A review of minibinder substitutions against a ferritin-like domain-containing protein

The target was a ferritin-like domain-containing protein from Chloroflexota: MPSELYEQIVSQRGKLENLMNKLPGFKGYHEKQARRTADRMLREHLASEIERHITRFGRIQNELLDGGKGLKYMSRAREVKSKLQMYHDKVATAAPKYSGMFEEIKITEDTLDRIYAFDEAQLRYILQFDTVMDQLAAAVDSGEGIEEAMDAVYDVAAEAADAFDLRDDEITNIGKMS

The starting binder was: MSPELERALELLERYYPPEAVREMREAVESFPPDGTSALFVELFRIAMRYSRRARGNREARKEAMRRLLSAVVEARR

In silico complex, binder last:
């Protein structure tokens, strides 16, 4: 019979599909002319979702300060907010590319699958922020595990930023290392 | 496991403790072929969990990870 872990996995798949359905250009890299638009739509969607999480973190940080424990965690909360902002800025300010995927006419299915896996991984990170923000909010409410919950938010942001860097490198280098 | 995957995992041993590479190998071997994006997330999660014990600079470790991810996709085509 399905375990609770299996049920969580199935639920997350449905949330992932919902996010993908909000992107009309998702997996739209087959046609060369559409690739810049599809990439832009993904990056704009990610930036919007990251902004939502930054706003939520700010509200949780204010609740922590209002509860009288904010001085203990103030420095870490600033580091977490800074990391979230750096991830957002990396995504939002990514420069248009004039090489790689955007100029290459011959893109193999293996290469497309690699790029699509990076796009899906970014959306999975967006879902993970919901989880770690819920955990942080709960930790602030209880007064226990706050530092660990902040570390979890920081780690998701760092992981997502690294994955985005590798996505950007992959897109830029298509066709250069044939 | 493909030779390219094996070489990529061996490269990661230069930067991560054996425990981390063992976990990465287990993930590569256990995730289904249609789970590549989830596998990417898991591999980055493992790398972050061991980051304080990792060696080399951050850019070198990211390049080693890139090679692993590329090898994963090639092996699953």
């Amino acid at each position: 019979m399905p375990s609770e872990l299996y049920e969580q996995i199935v639920s997350q798949r449905g949330k992932l599909e919902n996010l993908m359905n909000k992107l009309p250009g998702f997996k739209g890299y087959h046609e060369k002319q559409a690739r810049r638009t599809a990439d832009r739509m993904l990056r704009e969607h990610l930036a919007s979702e990251i902004e939502r999480h930054i706003t939520r973190f700010g509200r949780i940080q204010n609740e922590l300060l209002d509860g009288g424990k904010g001085l203990k965690y103030m420095s870490r909360a600033r580091e977490v907010k800074s990391k979230l902002q750096m991830y957002h800025d990396k995504v939002a300010t990514a420069a248009p590319k004039y090489s790689g995927m955007f100029e290459e006419i011959k893109i193999t299915e293996d290469t497309l699958d690699r790029i699509y896996a990076f796009d899906e991984a970014q959306l999975r990170y967006i879902l993970q922020f919901d989880t770690v923000m819920d955990q942080l909010a709960a930790a602030v409410d209880s007064g226990e595990g706050i530092e660990e919950a902040m570390d979890a938010v920081y780690d998701v942001a760092a992981e997502a930023a690294d994955a985005f860097d590798l996505r950007d490198d992959e897109i830029t280098n298509i066709g250069k290392m044939s | 496991m493909s030779p390219e995957l094996e070489r990529a995992l061996e490269l990661l041993e230069r930067y991560y403790p054996p425990e981390a590479v063992r976990e990465m190998r287990e993930a590569v071997e256990s995730f289904p072929p249609d789970g590549t994006s989830a596998l990417f997330v898991e591999l980055f999660r493992i790398a972050m969990r061991y980051s304080r014990r990792a060696r080399g600079n951050r850019e070198a470790r990211k390049e080693a990870m890139r090679r692993l991810l590329s090898a994963v996709v090639e092996a699953r085509r």

Every structure and every effect on binding described here came from a prediction model, not from an experiment.

The first mutant carried R45→F in binder helix 3, where the arginine only grazed target E159. It looked like a worse binder in the prediction than the starting design, which remained the incumbent. The model could not place it reliably, but a phenyl ring is probably a poor substitute for a positive charge beside a glutamate.

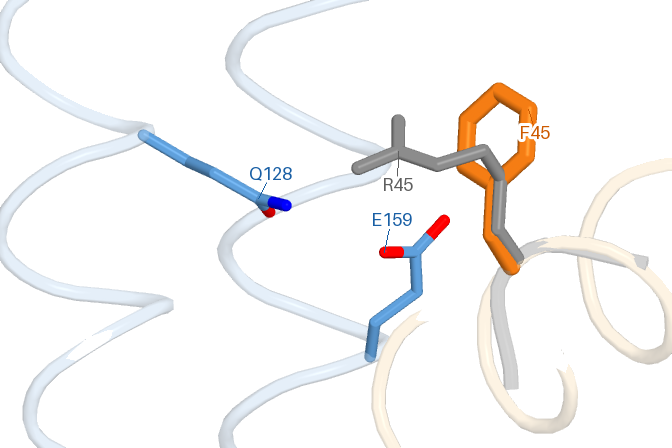
R45→F on the earlier pose near target Q128 and E159, with the old side chain gray, the new one orange and target residues blue. In every panel, a dashed line is a polar contact in that particular model; the text goes by what most predictions agree on, which may be fewer bonds.

The next mutant combined F44→V, R45→F and R77→K. Binder F44 had rested against target Y125, A163 and L166, R45 lay near target E159, and the terminal R77 touched target D110. Once these were introduced, predicted binding became weaker, with no dependable pose. Valine may have left a hydrophobic gap, but R45→F was unfavorable alone, so the other substitutions could not be judged.

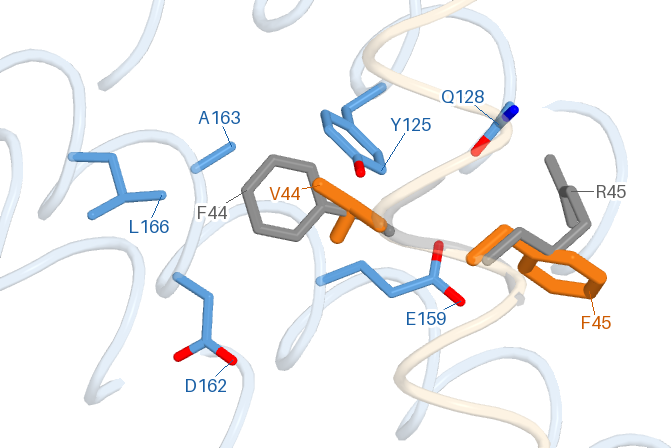
F44→V and R45→F on the earlier pose, near target Y125, E159, A163 and L166.

R45→Y put a tyrosine in place of the same arginine near target E159. The computed advantage went to the incumbent. No clear binding arrangement emerged, which suggested that adding a hydroxyl to the ring did not make up for the missing charge.

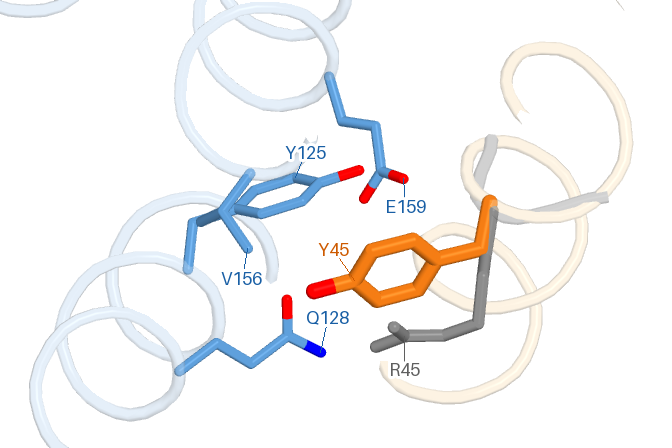
R45→Y on the earlier pose, near target Y125, Q128 and E159.

A38→Y enlarged a helix 3 alanine that lightly touched target R124. With it, the binder was expected to bind much as before, and the incumbent stayed. The tyrosine lay against target R13, and binder R58 gained a salt bridge to target E159, but these contacts brought no evident benefit.

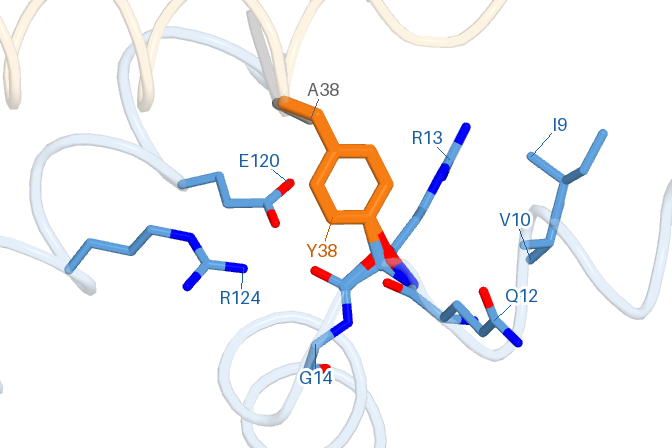
A38→Y near target I9, R13 and R124, with the old binder laid onto the new pose.

S70→A, in binder helix 4, removed the hydroxyl from a serine in marginal contact with target R114. The substitution was beneficial for predicted binding, and this mutant became the incumbent. Alanine touched R114 just as lightly, so that contact did not explain the gain. Its stronger preference for a helix may have steadied the binder.

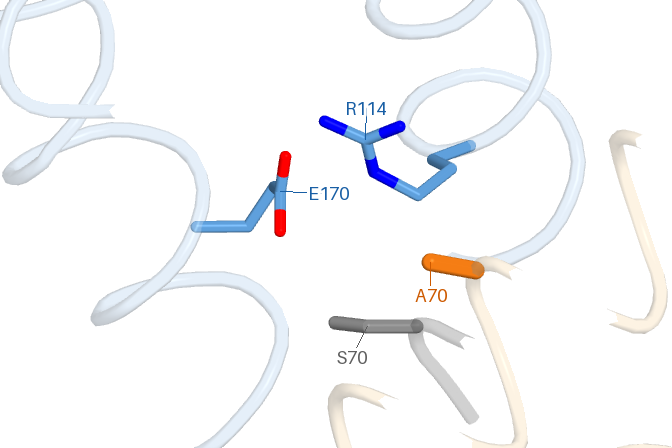
S70→A near target R114 and E170.

F40→L changed a helix 3 residue seated against target A117 and F118. The mutant looked like a worse binder in the model than the new incumbent, and its position was uncertain. Leucine is also hydrophobic, so this patch probably needed the size or flat face of the ring.

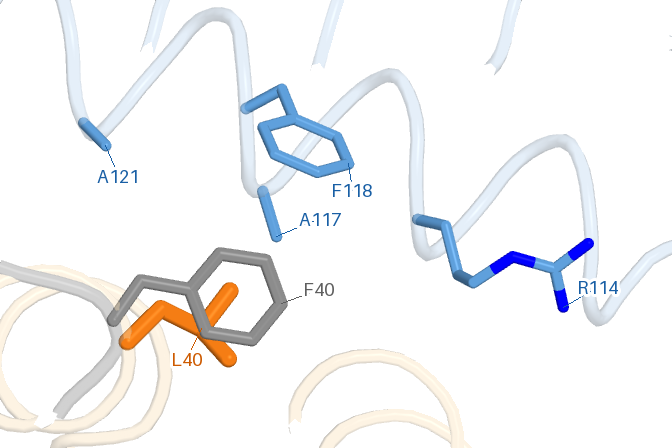
F40→L on the earlier pose, near target A117 and F118.

R45→M replaced an arginine that, in this incumbent, touched target L5 and formed a salt bridge with target E159. Once methionine was introduced, modelled binding weakened. The pose shifted, bringing M45 against target A121, R124 and Y125, and binder V41 against target A117 and E120, while binder S37 lost its hydrogen bond to E120. Together with the aromatic mutants, this suggested that the arginine's charge helped hold helix 3 in register.

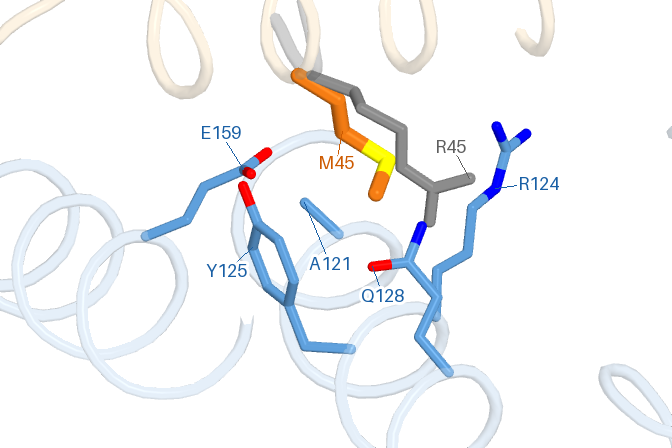
R45→M near target A121, R124, Y125 and E159, with the old binder laid onto the new pose.

R66→V altered a helix 4 residue that had no consistent target contact in the incumbent. The predicted advantage lay with the incumbent by a wide margin, and the mutant found no convincing pose. Lost contacts could not explain this, but valine, which branches close to the backbone, may have strained the helix.

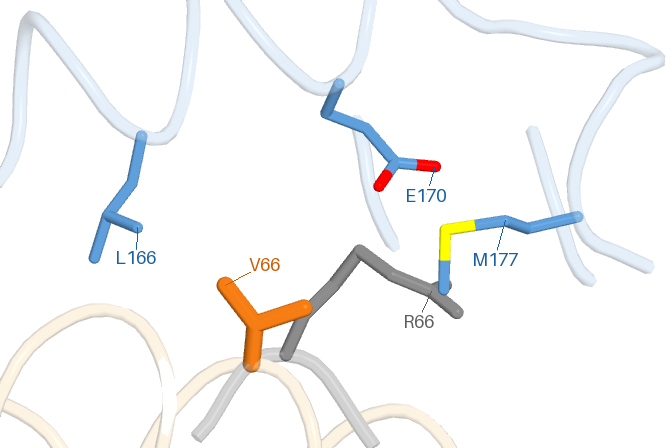
R66→V near target L166 and E170.

V73→A trimmed a helix 4 side chain that leaned on target R114. With alanine there, the binder was expected to bind less avidly. Its placement was unreliable, and a single methyl group was perhaps too small to cover the aliphatic stem of the target's arginine.

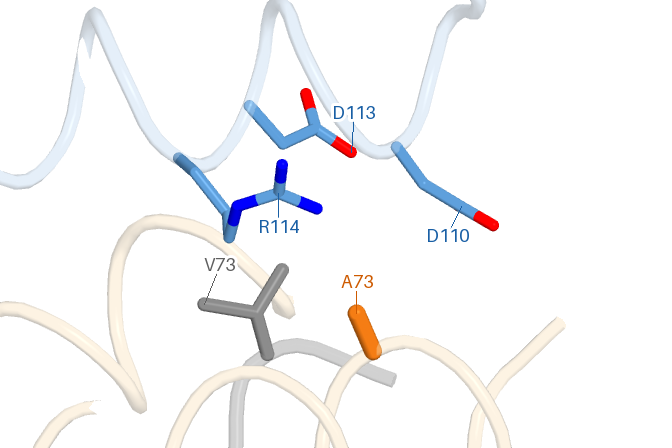
V73→A near target D110, D113 and R114.

K62→R kept the positive charge at a helix 4 position lying against target L166. It was beneficial for computed binding and was carried forward with S70→A. The arginine kept the L166 contact and formed a salt bridge with target D169. Elsewhere, binder R66 paired with target E170, and binder F31 lost contact with target Y6. Arginine's longer reach and broader charged group probably suited this acidic stretch.

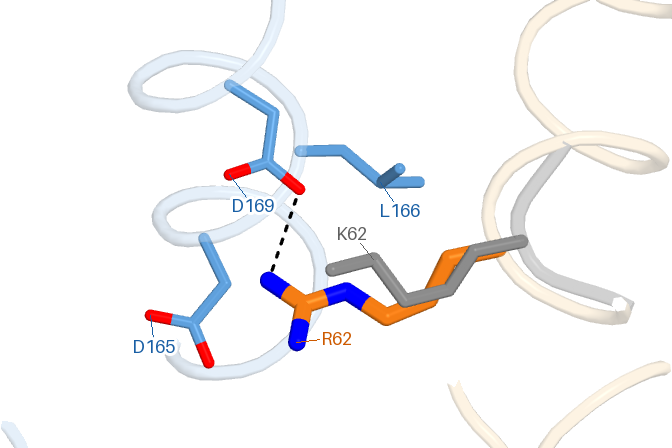
K62→R near target D165, L166 and D169.

S37→Y replaced a helix 3 serine that sat against target E120 and A121 and hydrogen-bonded to target E120 and R124. This mutant looked like a far worse binder in the prediction than the incumbent. The model gave no trustworthy complex, likely because the ring could neither fit the serine's close quarters nor reproduce its hydrogen bonds.

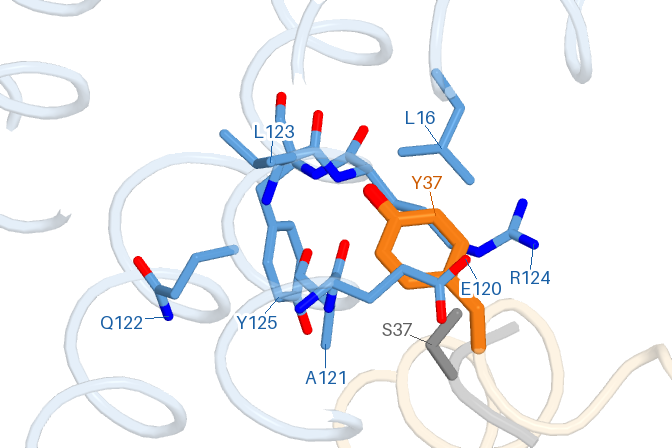
S37→Y on the earlier pose, near target E120, A121 and R124.

V73→Q put a longer, polar side chain where valine now touched target D113 and R114. Once it was introduced, predicted binding became much weaker, and the pose was unresolved. Since alanine had also fared poorly, the site seemed to prefer a compact nonpolar group with some bulk.

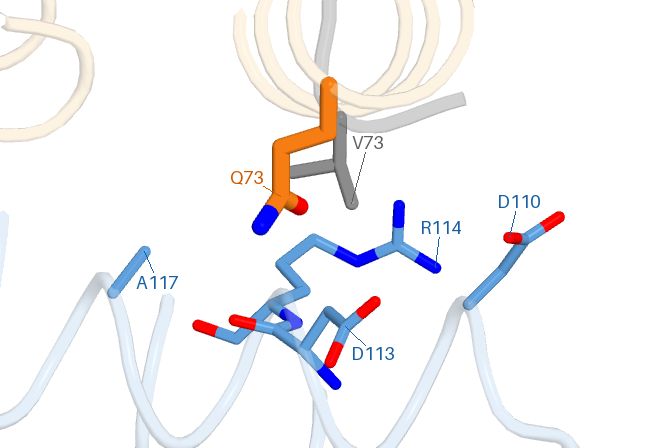
V73→Q near target D110, D113 and R114.

R62→E reversed the charge of the binder arginine that met target L166 and D169. The computed advantage went heavily to the incumbent. The mutant could not be placed with confidence, and repulsion from target D165 and D169 was the likely cause, consistent with lysine and arginine both being accommodated here.

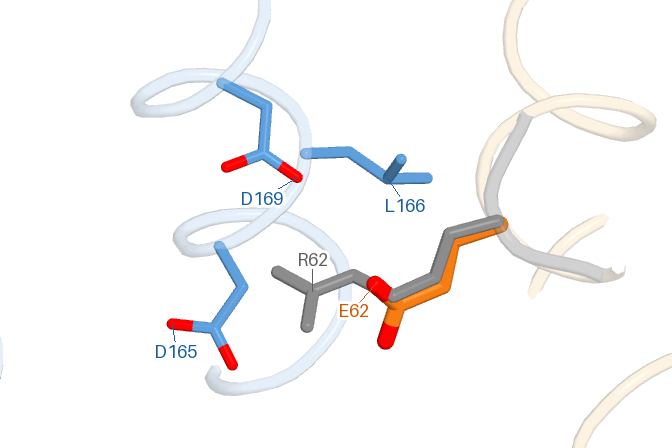
R62→E on the earlier pose, near target D165, L166 and D169.

V41→I added one carbon to a helix 3 residue nestled among target A121, R124 and Y125. With it, the binder was expected to hold the target less avidly. Isoleucine kept those neighbors and reached target I9, while binder F31 regained target Y6. The contacts did not explain the loss, although crowding was possible.

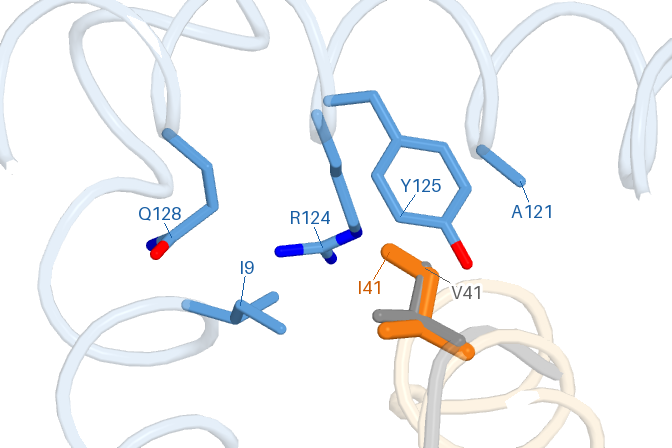
V41→I near target I9, A121, R124 and Y125.

R66→L replaced the helix 4 arginine that now formed a salt bridge with target E170. For predicted binding it was strongly beneficial, and the mutant became the incumbent. Leucine settled against target F118, L166 and D169, and binder R62 gained a hydrogen bond to the backbone of target D165. Covering this hydrophobic patch was apparently worth more than the salt bridge. Leucine reaches farther than valine and suits a helix better, which could explain their opposite outcomes.

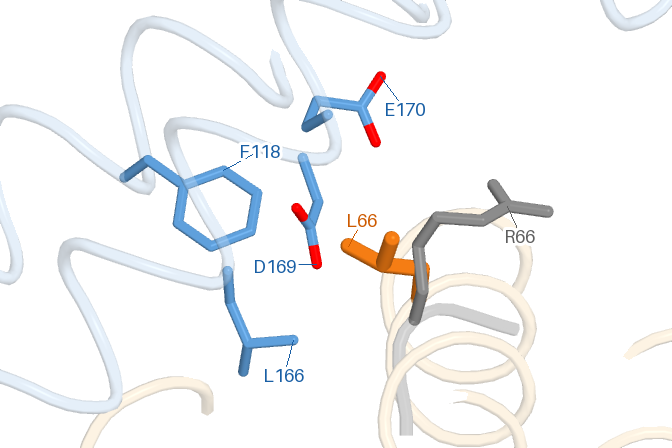
R66→L near target F118, L166, D169 and E170.

G35→A, M48→R and E74→A were made together. In the binder, loop residue G35 had no lasting target contact, M48 in helix 3 lay along target D155, A158 and E159, and E74 in helix 4 brushed target D110. The mutant looked like a better binder in the model, and all three were kept. A35 touched target I9, R48 formed a salt bridge with D155 while staying against E159, and A74 still only skimmed D110. Added packing, a new charge pair and reduced repulsion were all plausible contributors, but none was tested alone.

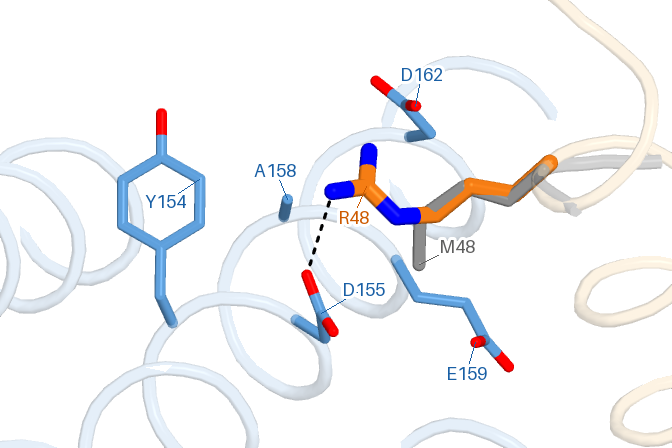
M48→R near target D155, A158 and E159.

Another mutant combined V28→E, F44→N and R77→Q. Binder V28, in helix 2, made no regular target contact, and F44 lay among target F118, Y125, A163 and L166. Binder R77 touched target E109 and formed salt bridges with target D110 and D113. Once these substitutions were introduced, predicted binding became weaker, and the incumbent stood. E28 still had no steady partner, N44 hydrogen-bonded to target Y125 and the backbone of target E159, and Q77 hydrogen-bonded to D110 and D113. These bonds probably did not repay the lost aromatic packing and charge pairing, though no single substitution could be blamed.

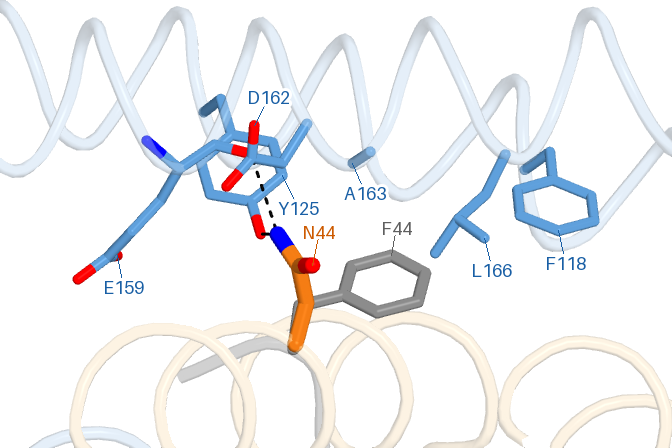
F44→N near target F118, Y125, E159 and L166.

The best design carried G35→A, M48→R, K62→R, R66→L, S70→A and E74→A. It was predicted to bind far better than the starting design, with a confidently modelled interface. Its sequence was: MSPELERALELLERYYPPEAVREMREAVESFPPDATSALFVELFRIARRYSRRARGNREARREAMLRLLAAVVAARR

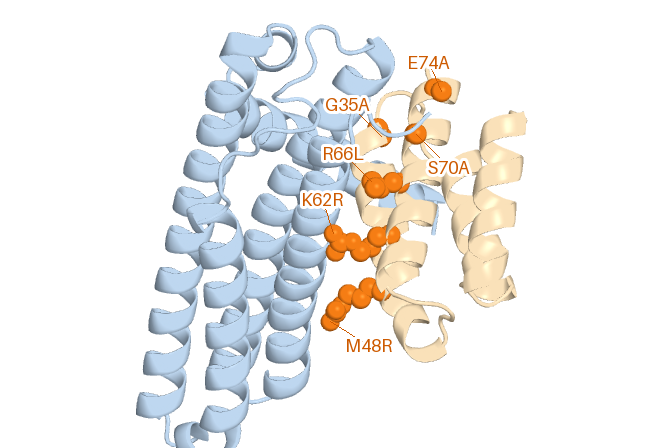
The final complex, with the target pale blue, the binder pale orange and side chains that differ from the start as orange spheres.

The predictions favored a hydrophobic center on binder helices 3 and 4, with F40, V41, F44, M65, L66 and L69 covering target A117, F118, A121, Y125, A163 and L166. Shape mattered as well: phenylalanine was preferred to leucine at binder position 40, valine to isoleucine at 41, leucine to arginine or valine at 66, and valine to alanine or glutamine at 73.

Around that center, they favored positive charges facing the target's acids. Binder R45 paired with target E159, R48 with target D155, R58 with target D162, R62 with target D165 and D169, and R77 with target D110 and D113, although only positions 45 and 62 were tested singly. They also favored a small hydrogen-bonding serine at binder position 37 and alanine at 70. By these predictions, the changes to avoid in the binder were a bulky ring at 37, an uncharged residue at 45, an acid at 62, valine at 66 and a long polar side chain at 73.